Engineering an antibody Fv against a mycobacterial DUF732 protein

The target is a DUF732 domain-containing protein from Mycobacterium.

Target sequence: MANVEEHTQGFLVEWYGPQAPTNSIGDVVDRLNNSAASASTDGKQVRLLTAMGVPADDYAFGVFAAESAALVAQVCQDAGDPAQRISSAVGWMRSRDC

Starting Fv, numbered sequentially along each chain: VH: EVQLVESGGGLVQPGGSLRLSCAASEFTIDDYLMSWVRQAPGKGLEWVSVILQSGTIYYADSVKGRFTISRDSSKNTLYLQMNSLRAEDTAVYYCARLLRTLAFEYWGQGTLVTVSS VL: DIQMTQPPSPLFASVGDRVTITCRASQSVKKWVAWYQQKPGKAPKLLIYKASTLQSGVPSRFSGSGSETEFTLTISSLQPDDFATYYCQQGYSYPLTFGQGTKVEIK

Predicted complex (target, then binder):
């Protein structure tokens, strides 16, 4: 098995407008963690790193480490919280090789 | 300017199939919510289907299992595959781009589908 | 499914009139209502979204108000170009649904 960085990438998931969980981000997190855990039991690499609701903007997001966008989309759909947008994301880290 | 151009409408018999196309210009369809809305002659507007930026899809109950929305990123084109057509599917079909509020921001000119013996 | 109900058509008015068109949702849609204008043989045109936000390029004589279940489109001074059919639409939940339309006709 290759190391985690070669098999996982960062993904931003967005929920916006009327579909955004503006008052229930904690419930969404619980469902996403359960769904990601089920997928990981099947050997698929996916994990929710963080999530945040922004009620004033009718907006919420989650950040995943996963092997593909398709897997993230499936995890969200299986949780009952279908993603409205998924983007490839890069994290910051202190670079030693710049 | 944003443009949406539908094509592929025509006359078809009940039980037949037809594929509608919607060519988009001045924006990338994968970056937006895209939808089909229909209007029967002399009637009001009926939402048909939407595809979200993530690829998530919703259908109206009246078309679920018979119609398929899809997009082709290389052609910047939205499709509606219509199978098992019925007389009540007769309508002008509009392609539309949606705001995140699920309002229909831009509309094409429409293409007429007539389902008749 | 959320039903959107508009008053019976037609609504007769004269140029210069203040025109109000109402729309009622069968359950709360919060602020997620849009309004459209449609003329014969043409596609609908977005006027208002989020109940009260004016779409770019739409004249300021158009305004929207309301929340939850009751919504109003107002034309402050009707112009000749404003004789058309107006639809409300909820974007709160799928399936997305429209009112049946209110036609504004010359008196």
């Amino acid at each position: 098995m290759a190391n985690v960085e070669e098999h996982t990438q960062g993904f931003l998931v967005e929920w916006y407008g009327p579909q955004a969980p503006t008052n229930s981000i904690g419930d969404v997190v619980d469902r996403l963690n359960n769904s990601a855990a089920s997928a990981s039991t099947d050997g698929k690499q996916v994990r929710l790193l963080t999530a945040m609701g922004v009620p004033a903007d009718d907006y919420a997001f989650g950040v995943f480490a996963a092997e593909s966008a398709a897997l993230v989309a499936q995890v969200c759909q299986d949780a009952g919280d279908p993603a409205q947008r998924i983007s490839s994301a890069v994290g910051w880290m202190r670079s030693r090789d710049c | 300017e944003v443009q949406l151009v539908e094509s592929g409408g025509g006359l078809v018999q009940p039980g037949g199939s037809l594929r509608l196309s919607c060519a988009a210009s001045e924006f990338t369809i994968d970056d937006y919510l895209m939808s089909w809305v229909r209007q029967a002659p002399g009637k009001g507007l009926e939402w048909v289907s939407v595809i979200l930026q993530s690829g998530t899809i919703y259908y109206a109950d009246s078309v679920k299992g018979r119609f398929t929305i899809s997009r082709d990123s290389s052609k910047n084109t939205l499709y509606l595959q219509m199978n098992s057509l019925r007389a009540e599917d007769t309508a002008v079909y509009y392609c539309a781009r949606l705001l995140r509020t699920l309002a229909f921001e831009y509309w094409g000119q429409g293409t007429l589908v007539t389902v008749s013996s | 499914d959320i039903q959107m109900t508009q008053p019976p058509s037609p609504l007769f008015a004269s140029v210069g009139d203040r025109v109000t068109i109402t729309c009622r949702a069968s359950q709360s849609v919060k602020k997620w209502v849009a309004w459209y204008q449609q003329k014969p043989g043409k596609a609908p045109k977005l006027l208002i979204y989020k109940a009260s936000t004016l779409q770019s390029g739409v004249p300021s004589r158009f305004s929207g108000s309301g929340s939850e279940t009751e919504f109003t489109l107002t034309i402050s001074s009707l112009q000749p170009d404003d004789f058309a059919t107006y639809y409300c639409q909820q974007g709160y939940s799928y399936p997305l649904t429209f009112g049946q339309g209110t036609k504004v006709e010359i008196k």

All structures and effects described here come from prediction rather than measurement, and real binding may differ.

The first variant carries heavy-chain T101I, at a CDR-H3 threonine that grazes target P18. Against the starting design, which serves as the reference, it is predicted to be a poorer binder. The isoleucine only brushes target G17. Hydrogen bonds rearrange, with some gained, but heavy-chain L33 and L102 stop packing on target Y16 and P18. The larger side chain probably disturbs its neighbours while adding little itself.

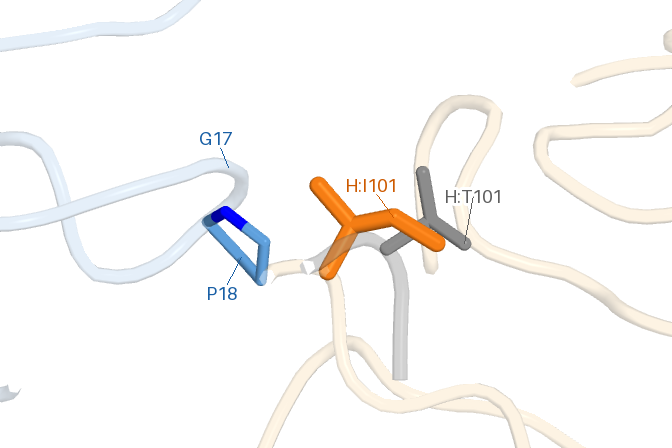
Heavy-chain T101I near target G17 and P18, with the old side chain gray, the new one orange and target residues blue. The close-ups each come from a single predicted structure, whose polar contacts are dashed; the text goes by what most predictions agree on, which may be fewer bonds.

The next variant combines heavy-chain D31S and S54G with light-chain Y92E. D31 lightly touches target R85, and Y92 makes a backbone hydrogen bond to target Q19. S54, in CDR-H2, packs on target A83, Q84 and R85 and hydrogen-bonds to the backbone of the first two. These edits are expected to weaken binding greatly. E92 keeps its bond and S31 has no steady contact, while G54 loses the serine's bonds and packing. Glycine is the likeliest cause, though it is not tested alone.

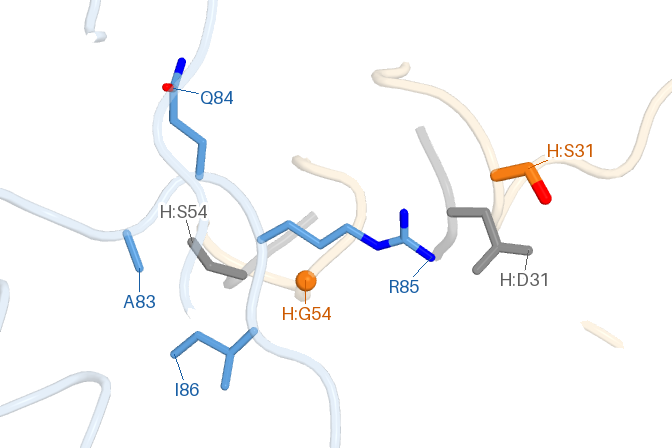
Heavy-chain S54G and D31S beside target A83, Q84, R85 and I86.

Light-chain G91R puts a long, charged side chain on a CDR-L3 glycine that skims target P18. The computed verdict is a severely impaired binder. Arginine adds no firm contact. Heavy-chain L102 loses its packing on P18, which light-chain Y92 now meets, and heavy-chain Q53 exchanges a hydrogen bond to target Y16 for one to the I86 backbone. There may be little room for a side chain here.

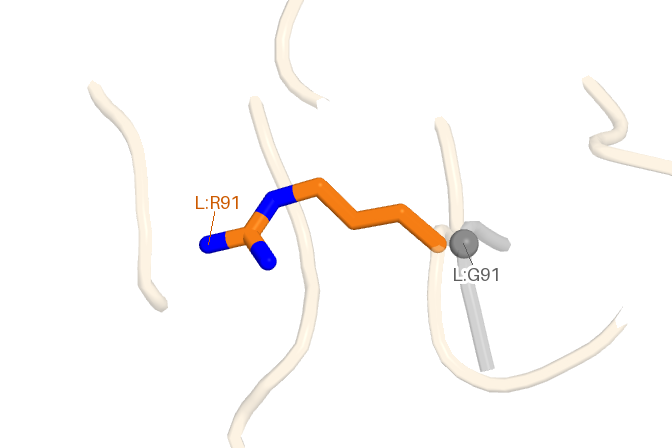
The site of light-chain G91R.

Light-chain W32V, Y92I and Y94K replace three aromatics. W32, in CDR-L1, lies against target G17, P18 and D58, Y92 bonds to target Q19, and Y94 has no steady contact. Predicted affinity decreases sharply, and the Fv cannot be placed on the target with confidence. Valine is unlikely to cover the surface that the broad tryptophan ring does, but the three effects cannot be separated.

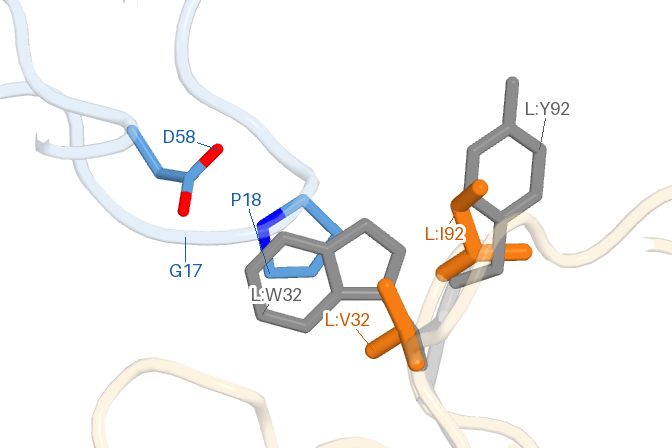
Light-chain W32V and Y92I overlaid on the reference pose, with target G17, P18 and D58.

Heavy-chain T101L returns to the threonine at the edge of target P18. What this edit does, in the model, is reduce binding substantially. Leucine just reaches target G17. Light-chain Y92 gains packing on P18, but heavy-chain L102 loses it, and heavy-chain Q53 and S54 each lose a contact with target Q84. Both larger hydrophobic residues thus pull L102 off the proline, suggesting that threonine helps shape the loop.

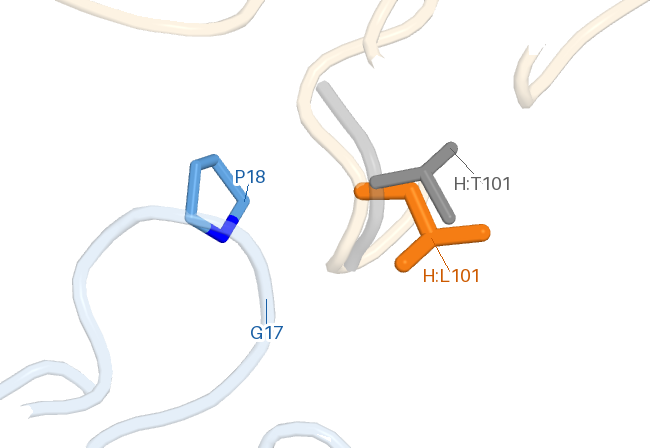
Heavy-chain T101L with target G17 and P18.

Light-chain Y92Q changes only the residue with the backbone hydrogen bond to target Q19. The variant's predicted affinity is higher than that of the reference. The bond persists and nothing new appears, so the contacts do not explain the gain, although a polar side chain may suit a site where the ring was not packing on the target. This variant becomes the reference.

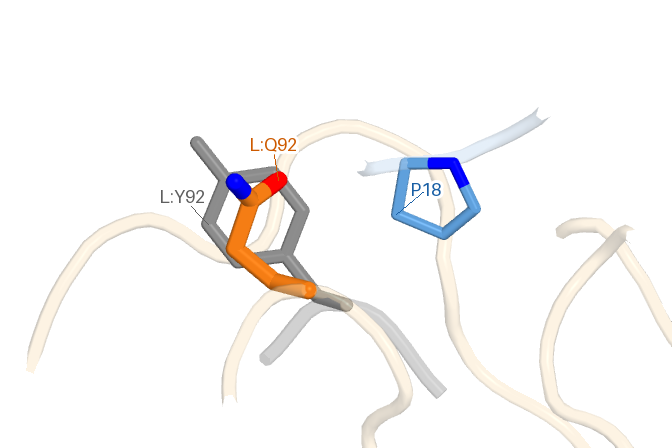
Light-chain Y92Q near target P18.

Heavy-chain S54T adds one methyl group to the serine that packs and hydrogen-bonds along target A83 to R85. Against the reference, it is predicted to leave a much poorer binder. Threonine keeps the packing but loses both hydrogen bonds. Heavy-chain T56 also loses its bond to the A83 backbone, and heavy-chain Q53 its packing on R85. Hydrogen bonds need precise geometry, and the branched side chain probably keeps the loop from seating closely enough.

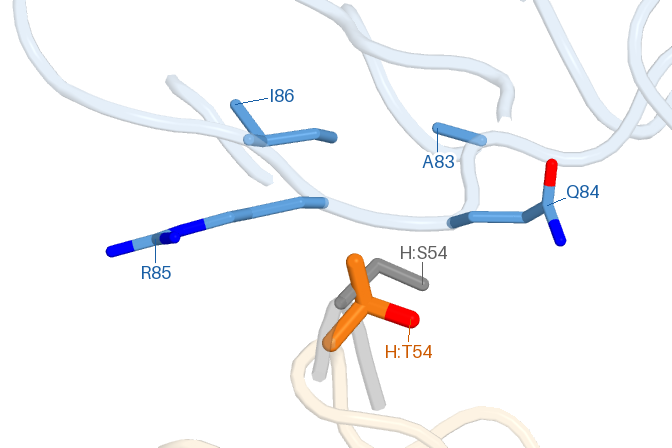
Heavy-chain S54T beside target A83, Q84, R85 and I86.

Heavy-chain D31E and L33I come together with light-chain S93F. In the reference, D31 has no steady contact, L33 rests on target Y16, and S93 grazes target Q19. The expectation is that binding stays about the same. Each replacement behaves like its predecessor, and light-chain Q92 adds a hydrogen bond to the target P18 backbone. Two edits are conservative and the third is peripheral, which may explain the tolerance. None is kept.

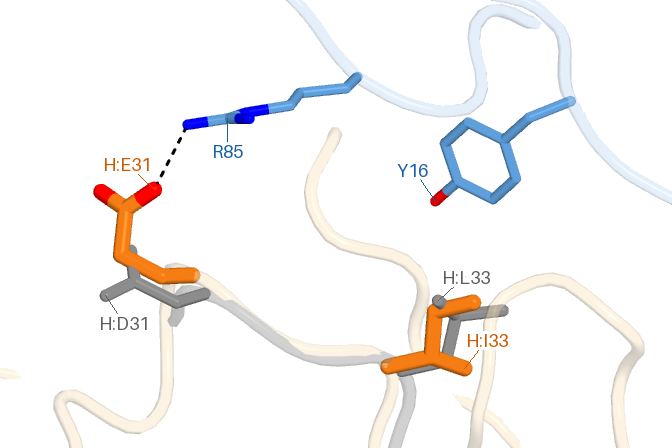
Heavy-chain L33I and D31E with target Y16 and R85.

Another variant joins heavy-chain D31S and S54D to light-chain Q92R. D31 makes no steady contact, S54 sits against target A83 to R85, and Q92 bonds to target Q19. The prediction is a badly impaired binder. The pose shifts, and light-chain R92 and K30 form salt bridges with target D58. Meanwhile D54 leaves the target, and heavy-chain L33, L52 and T56 lose their contacts with target Y16, Q84 and A83. The new charge pairs apparently cannot make up for dislodging CDR-H2.

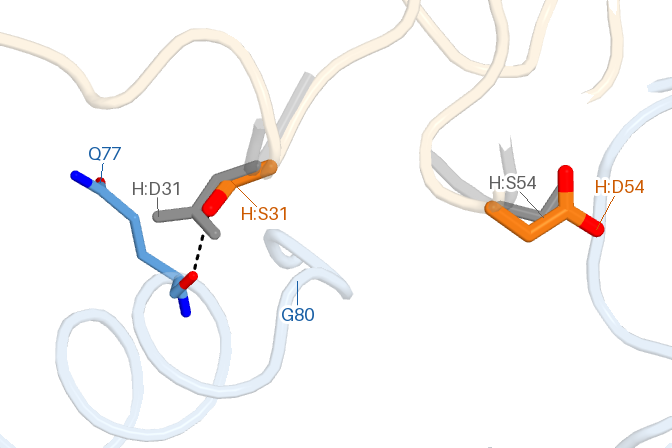
Heavy-chain S54D and D31S near target Q77 and G80, with the reference laid onto the variant's pose.

Heavy-chain R100Q and L102M are paired with light-chain G91Y. R100 packs on target Y16 but lies near the like-charged target R85. L102 packs on target P18, while G91 skims P18 and Q19. Predicted affinity decreases. Q100 keeps the packing and adds a backbone hydrogen bond to target Q84, Y91 takes over P18, and M102 moves to Q19. However, heavy-chain L33 and Q53 lose their contacts with Y16, and light-chain Q92 its bond to Q19. These losses seem to outweigh the gains, including any relief of charge repulsion.

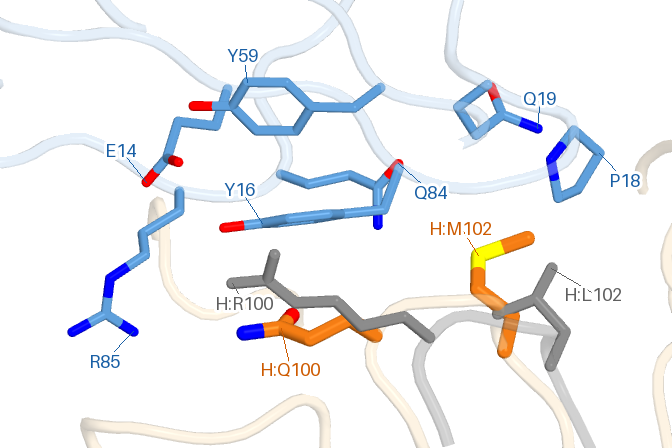
Heavy-chain R100Q and L102M among target E14, Y16, P18, Q19 and R85.

Heavy-chain D31R, T56W and R100G alter all three heavy-chain loops. D31 has no steady contact, T56 hydrogen-bonds to the target A83 backbone, and R100 lies against target Y16. Their modelled effect is to reduce binding greatly. R31 finds no partner, W56 trades the hydrogen bond for packing on target Q77 and P82, and G100 only skims target Y16 to P18. Either the lost bond or the lost arginine packing could be responsible.

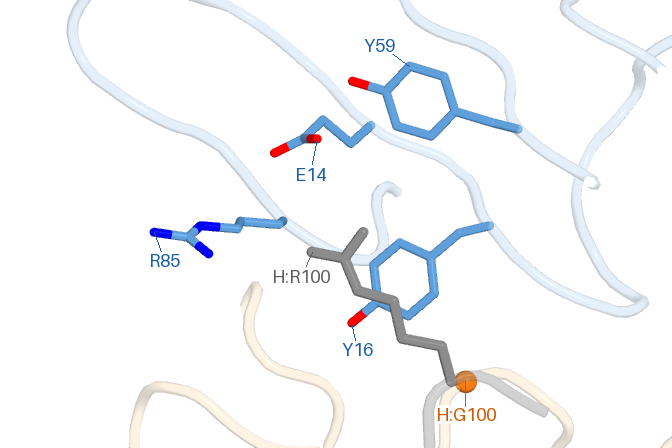
Heavy-chain R100G with target E14, Y16, Y59 and R85.

Heavy-chain T101L is next combined with light-chain W32I and G91F. All three sites border target P18: T101 and G91 touch it lightly, while W32 packs on it and on target G17 and D58. Affinity, as computed, is far lower than that of the reference, and no reliable pose emerges. T101L was already unfavorable alone, and removing the tryptophan while enlarging position 91 may further spoil the fit around the proline.

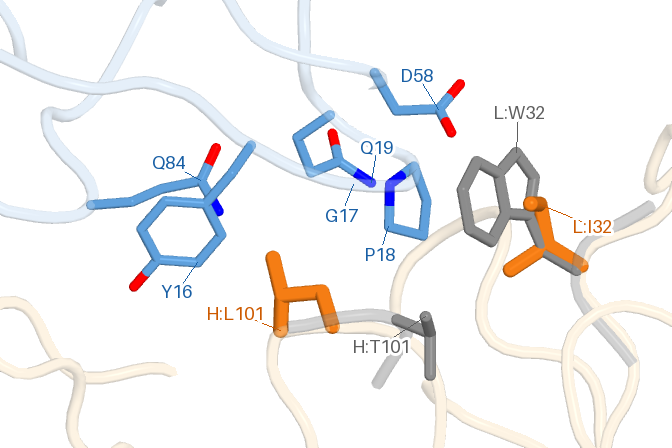
Light-chain W32I and heavy-chain T101L overlaid on the reference pose, with target G17, P18 and D58.

Heavy-chain L52R and S54V accompany light-chain S93Y. L52 packs on target Q84, S54 hydrogen-bonds to the target backbone beside it, and S93 grazes target Q19. Against the reference, these edits are predicted to give a far poorer binder, whose position on the target is uncertain. Valine is branched like threonine and lacks a hydroxyl, so S54V is a plausible cause, though the other edits may contribute.

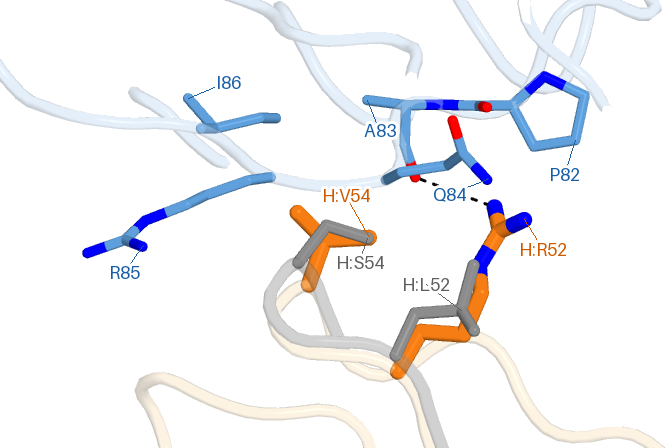
Heavy-chain S54V and L52R along target P82 to I86.

Heavy-chain L52Y replaces the leucine on target Q84 with an aromatic residue. The edit is expected to strengthen binding. Tyrosine keeps the Q84 packing and also reaches target Y16, while heavy-chain S54 gains a hydrogen bond to the Q84 backbone. The ring probably fills more of the space between the two target strands and steadies CDR-H2. This variant becomes the reference.

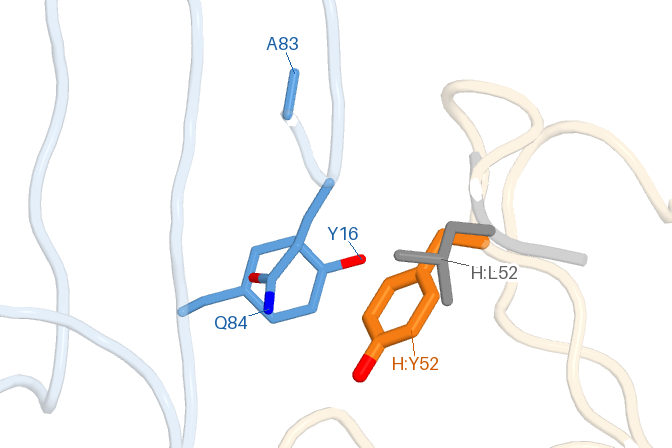
Heavy-chain L52Y with target Y16, A83 and Q84.

Light-chain Q92D introduces a negative charge at the residue bonded to target Q19. The computed verdict is a roughly equivalent binder. Aspartate keeps the backbone hydrogen bond, which evidently does not require glutamine. The reference retains Q92.

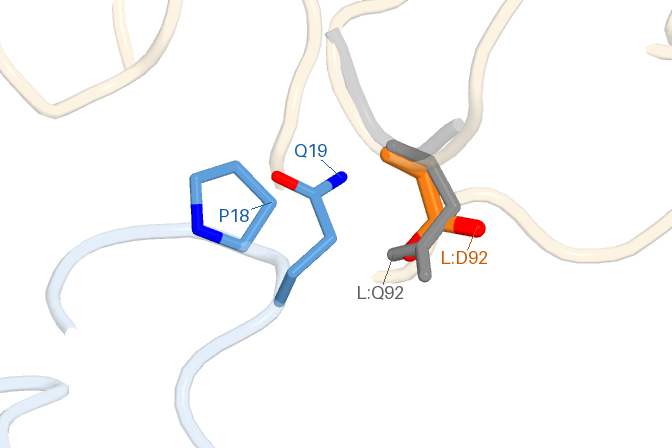
Light-chain Q92D near target P18 and Q19.

Heavy-chain L33S and L102N are combined with light-chain L96W. L33 packs on target Y16 and L102 on target P18, while L96 has no steady target contact. Predicted affinity increases. S33 now hydrogen-bonds to Y16, N102 still packs on P18, and W96 stays off the target. Heavy-chain Y52 and Q53 give up their Y16 contacts, but Q53 bonds to the target I86 backbone, heavy-chain S54 packs on I86, and heavy-chain D31 makes a backbone hydrogen bond to target R85. The heavy chain appears to settle further along this strand, though no single edit can be credited. All three enter the reference.

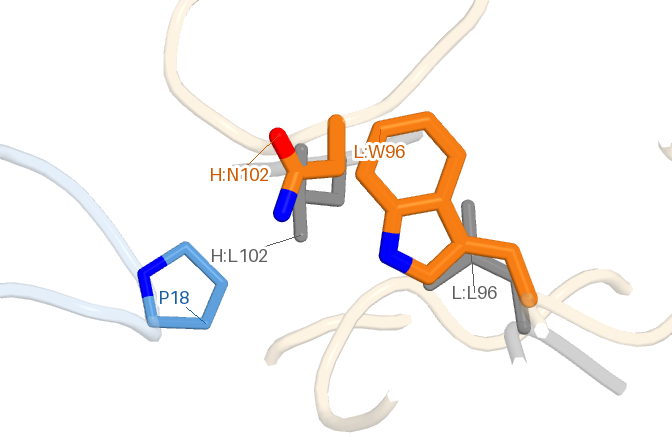
Heavy-chain L102N and light-chain L96W with target P18.

Light-chain Q92D is tried again in this new background, where Q92 still bonds to target Q19. Its modelled effect is to leave binding essentially as it was. The backbone bond again survives, suggesting that either polar side chain serves. The edit is not kept.

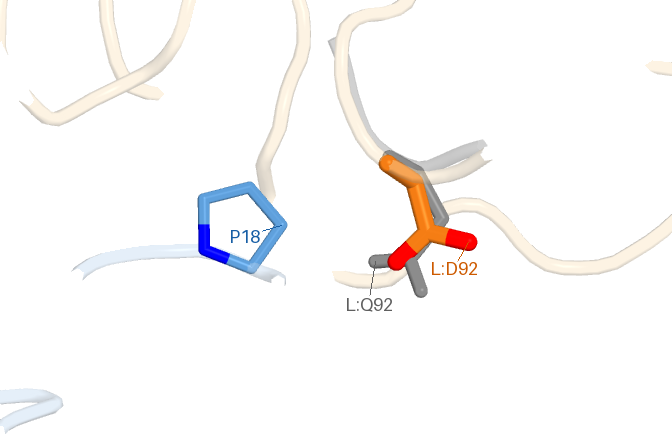
Light-chain Q92D beside target P18.

Heavy-chain Q53F changes a glutamine that pairs backbone to backbone with target Q84, packs on R85 and hydrogen-bonds to the I86 backbone. The variant's predicted affinity is much lower than that of the reference. Phenylalanine preserves the first two contacts but has no polar group to reach I86. The bonds from heavy-chain D31 to target R85 and from light-chain Q92 to target Q19 also disappear, so the glutamine may help position the whole interface. The reference stands.

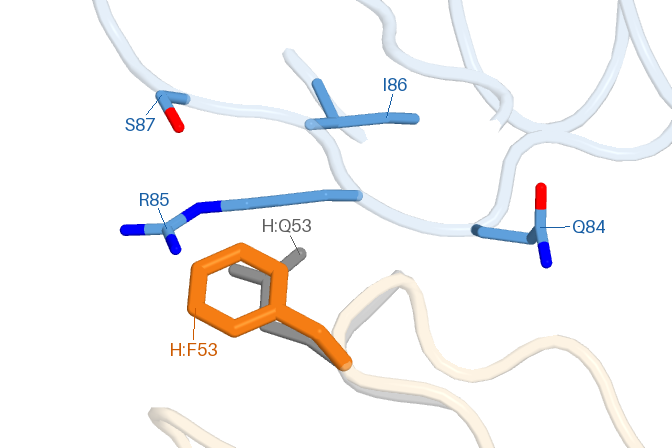
Heavy-chain Q53F beside target Q84, R85, I86 and S87.

The best design overall carries heavy-chain L33S, L52Y and L102N with light-chain Y92Q and L96W. It has a confidently modelled interface and is predicted to bind far better than the starting Fv.

Final sequence: VH: EVQLVESGGGLVQPGGSLRLSCAASEFTIDDYSMSWVRQAPGKGLEWVSVIYQSGTIYYADSVKGRFTISRDSSKNTLYLQMNSLRAEDTAVYYCARLLRTNAFEYWGQGTLVTVSS VL: DIQMTQPPSPLFASVGDRVTITCRASQSVKKWVAWYQQKPGKAPKLLIYKASTLQSGVPSRFSGSGSETEFTLTISSLQPDDFATYYCQQGQSYPWTFGQGTKVEIK

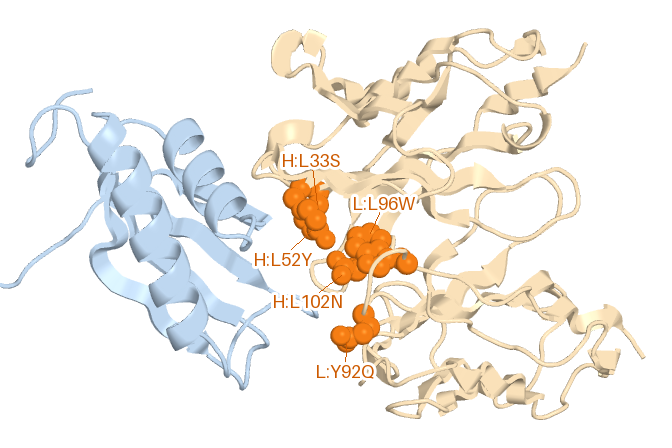
The final complex, with the target pale blue, the binder pale orange and the changed side chains as orange spheres.

The predictions favor a binder that holds two parts of this target. The first, A83 to I86, offers backbone groups for hydrogen bonding. It is best met by heavy-chain S54, which is small and unbranched, the polar amide of Q53 and the hydroxyl of T56, with the ring of Y52 on target Q84 and the backbone of D31 bonding to target R85.

The second runs from target E14 to Q19, with D58 nearby. Here heavy-chain S33 offers Y16 a hydrogen bond, while heavy-chain R100 packs on Y16 and forms a salt bridge with E14. Target P18 is covered by heavy-chain N102 and the broad ring of light-chain W32. Light-chain K31 supplies a positive charge for D58, and light-chain position 92, which bonds to Q19 through the backbone, does well with glutamine or aspartate.

The clearest things to avoid, according to single edits, are branching at heavy-chain 54, phenylalanine at heavy-chain 53, larger hydrophobic residues at heavy-chain 101 and arginine at light-chain 91. Combined edits also argue, less directly, against removing light-chain W32 or heavy-chain R100, and against gaining salt bridges at the expense of the hydrogen bonds along the target backbone.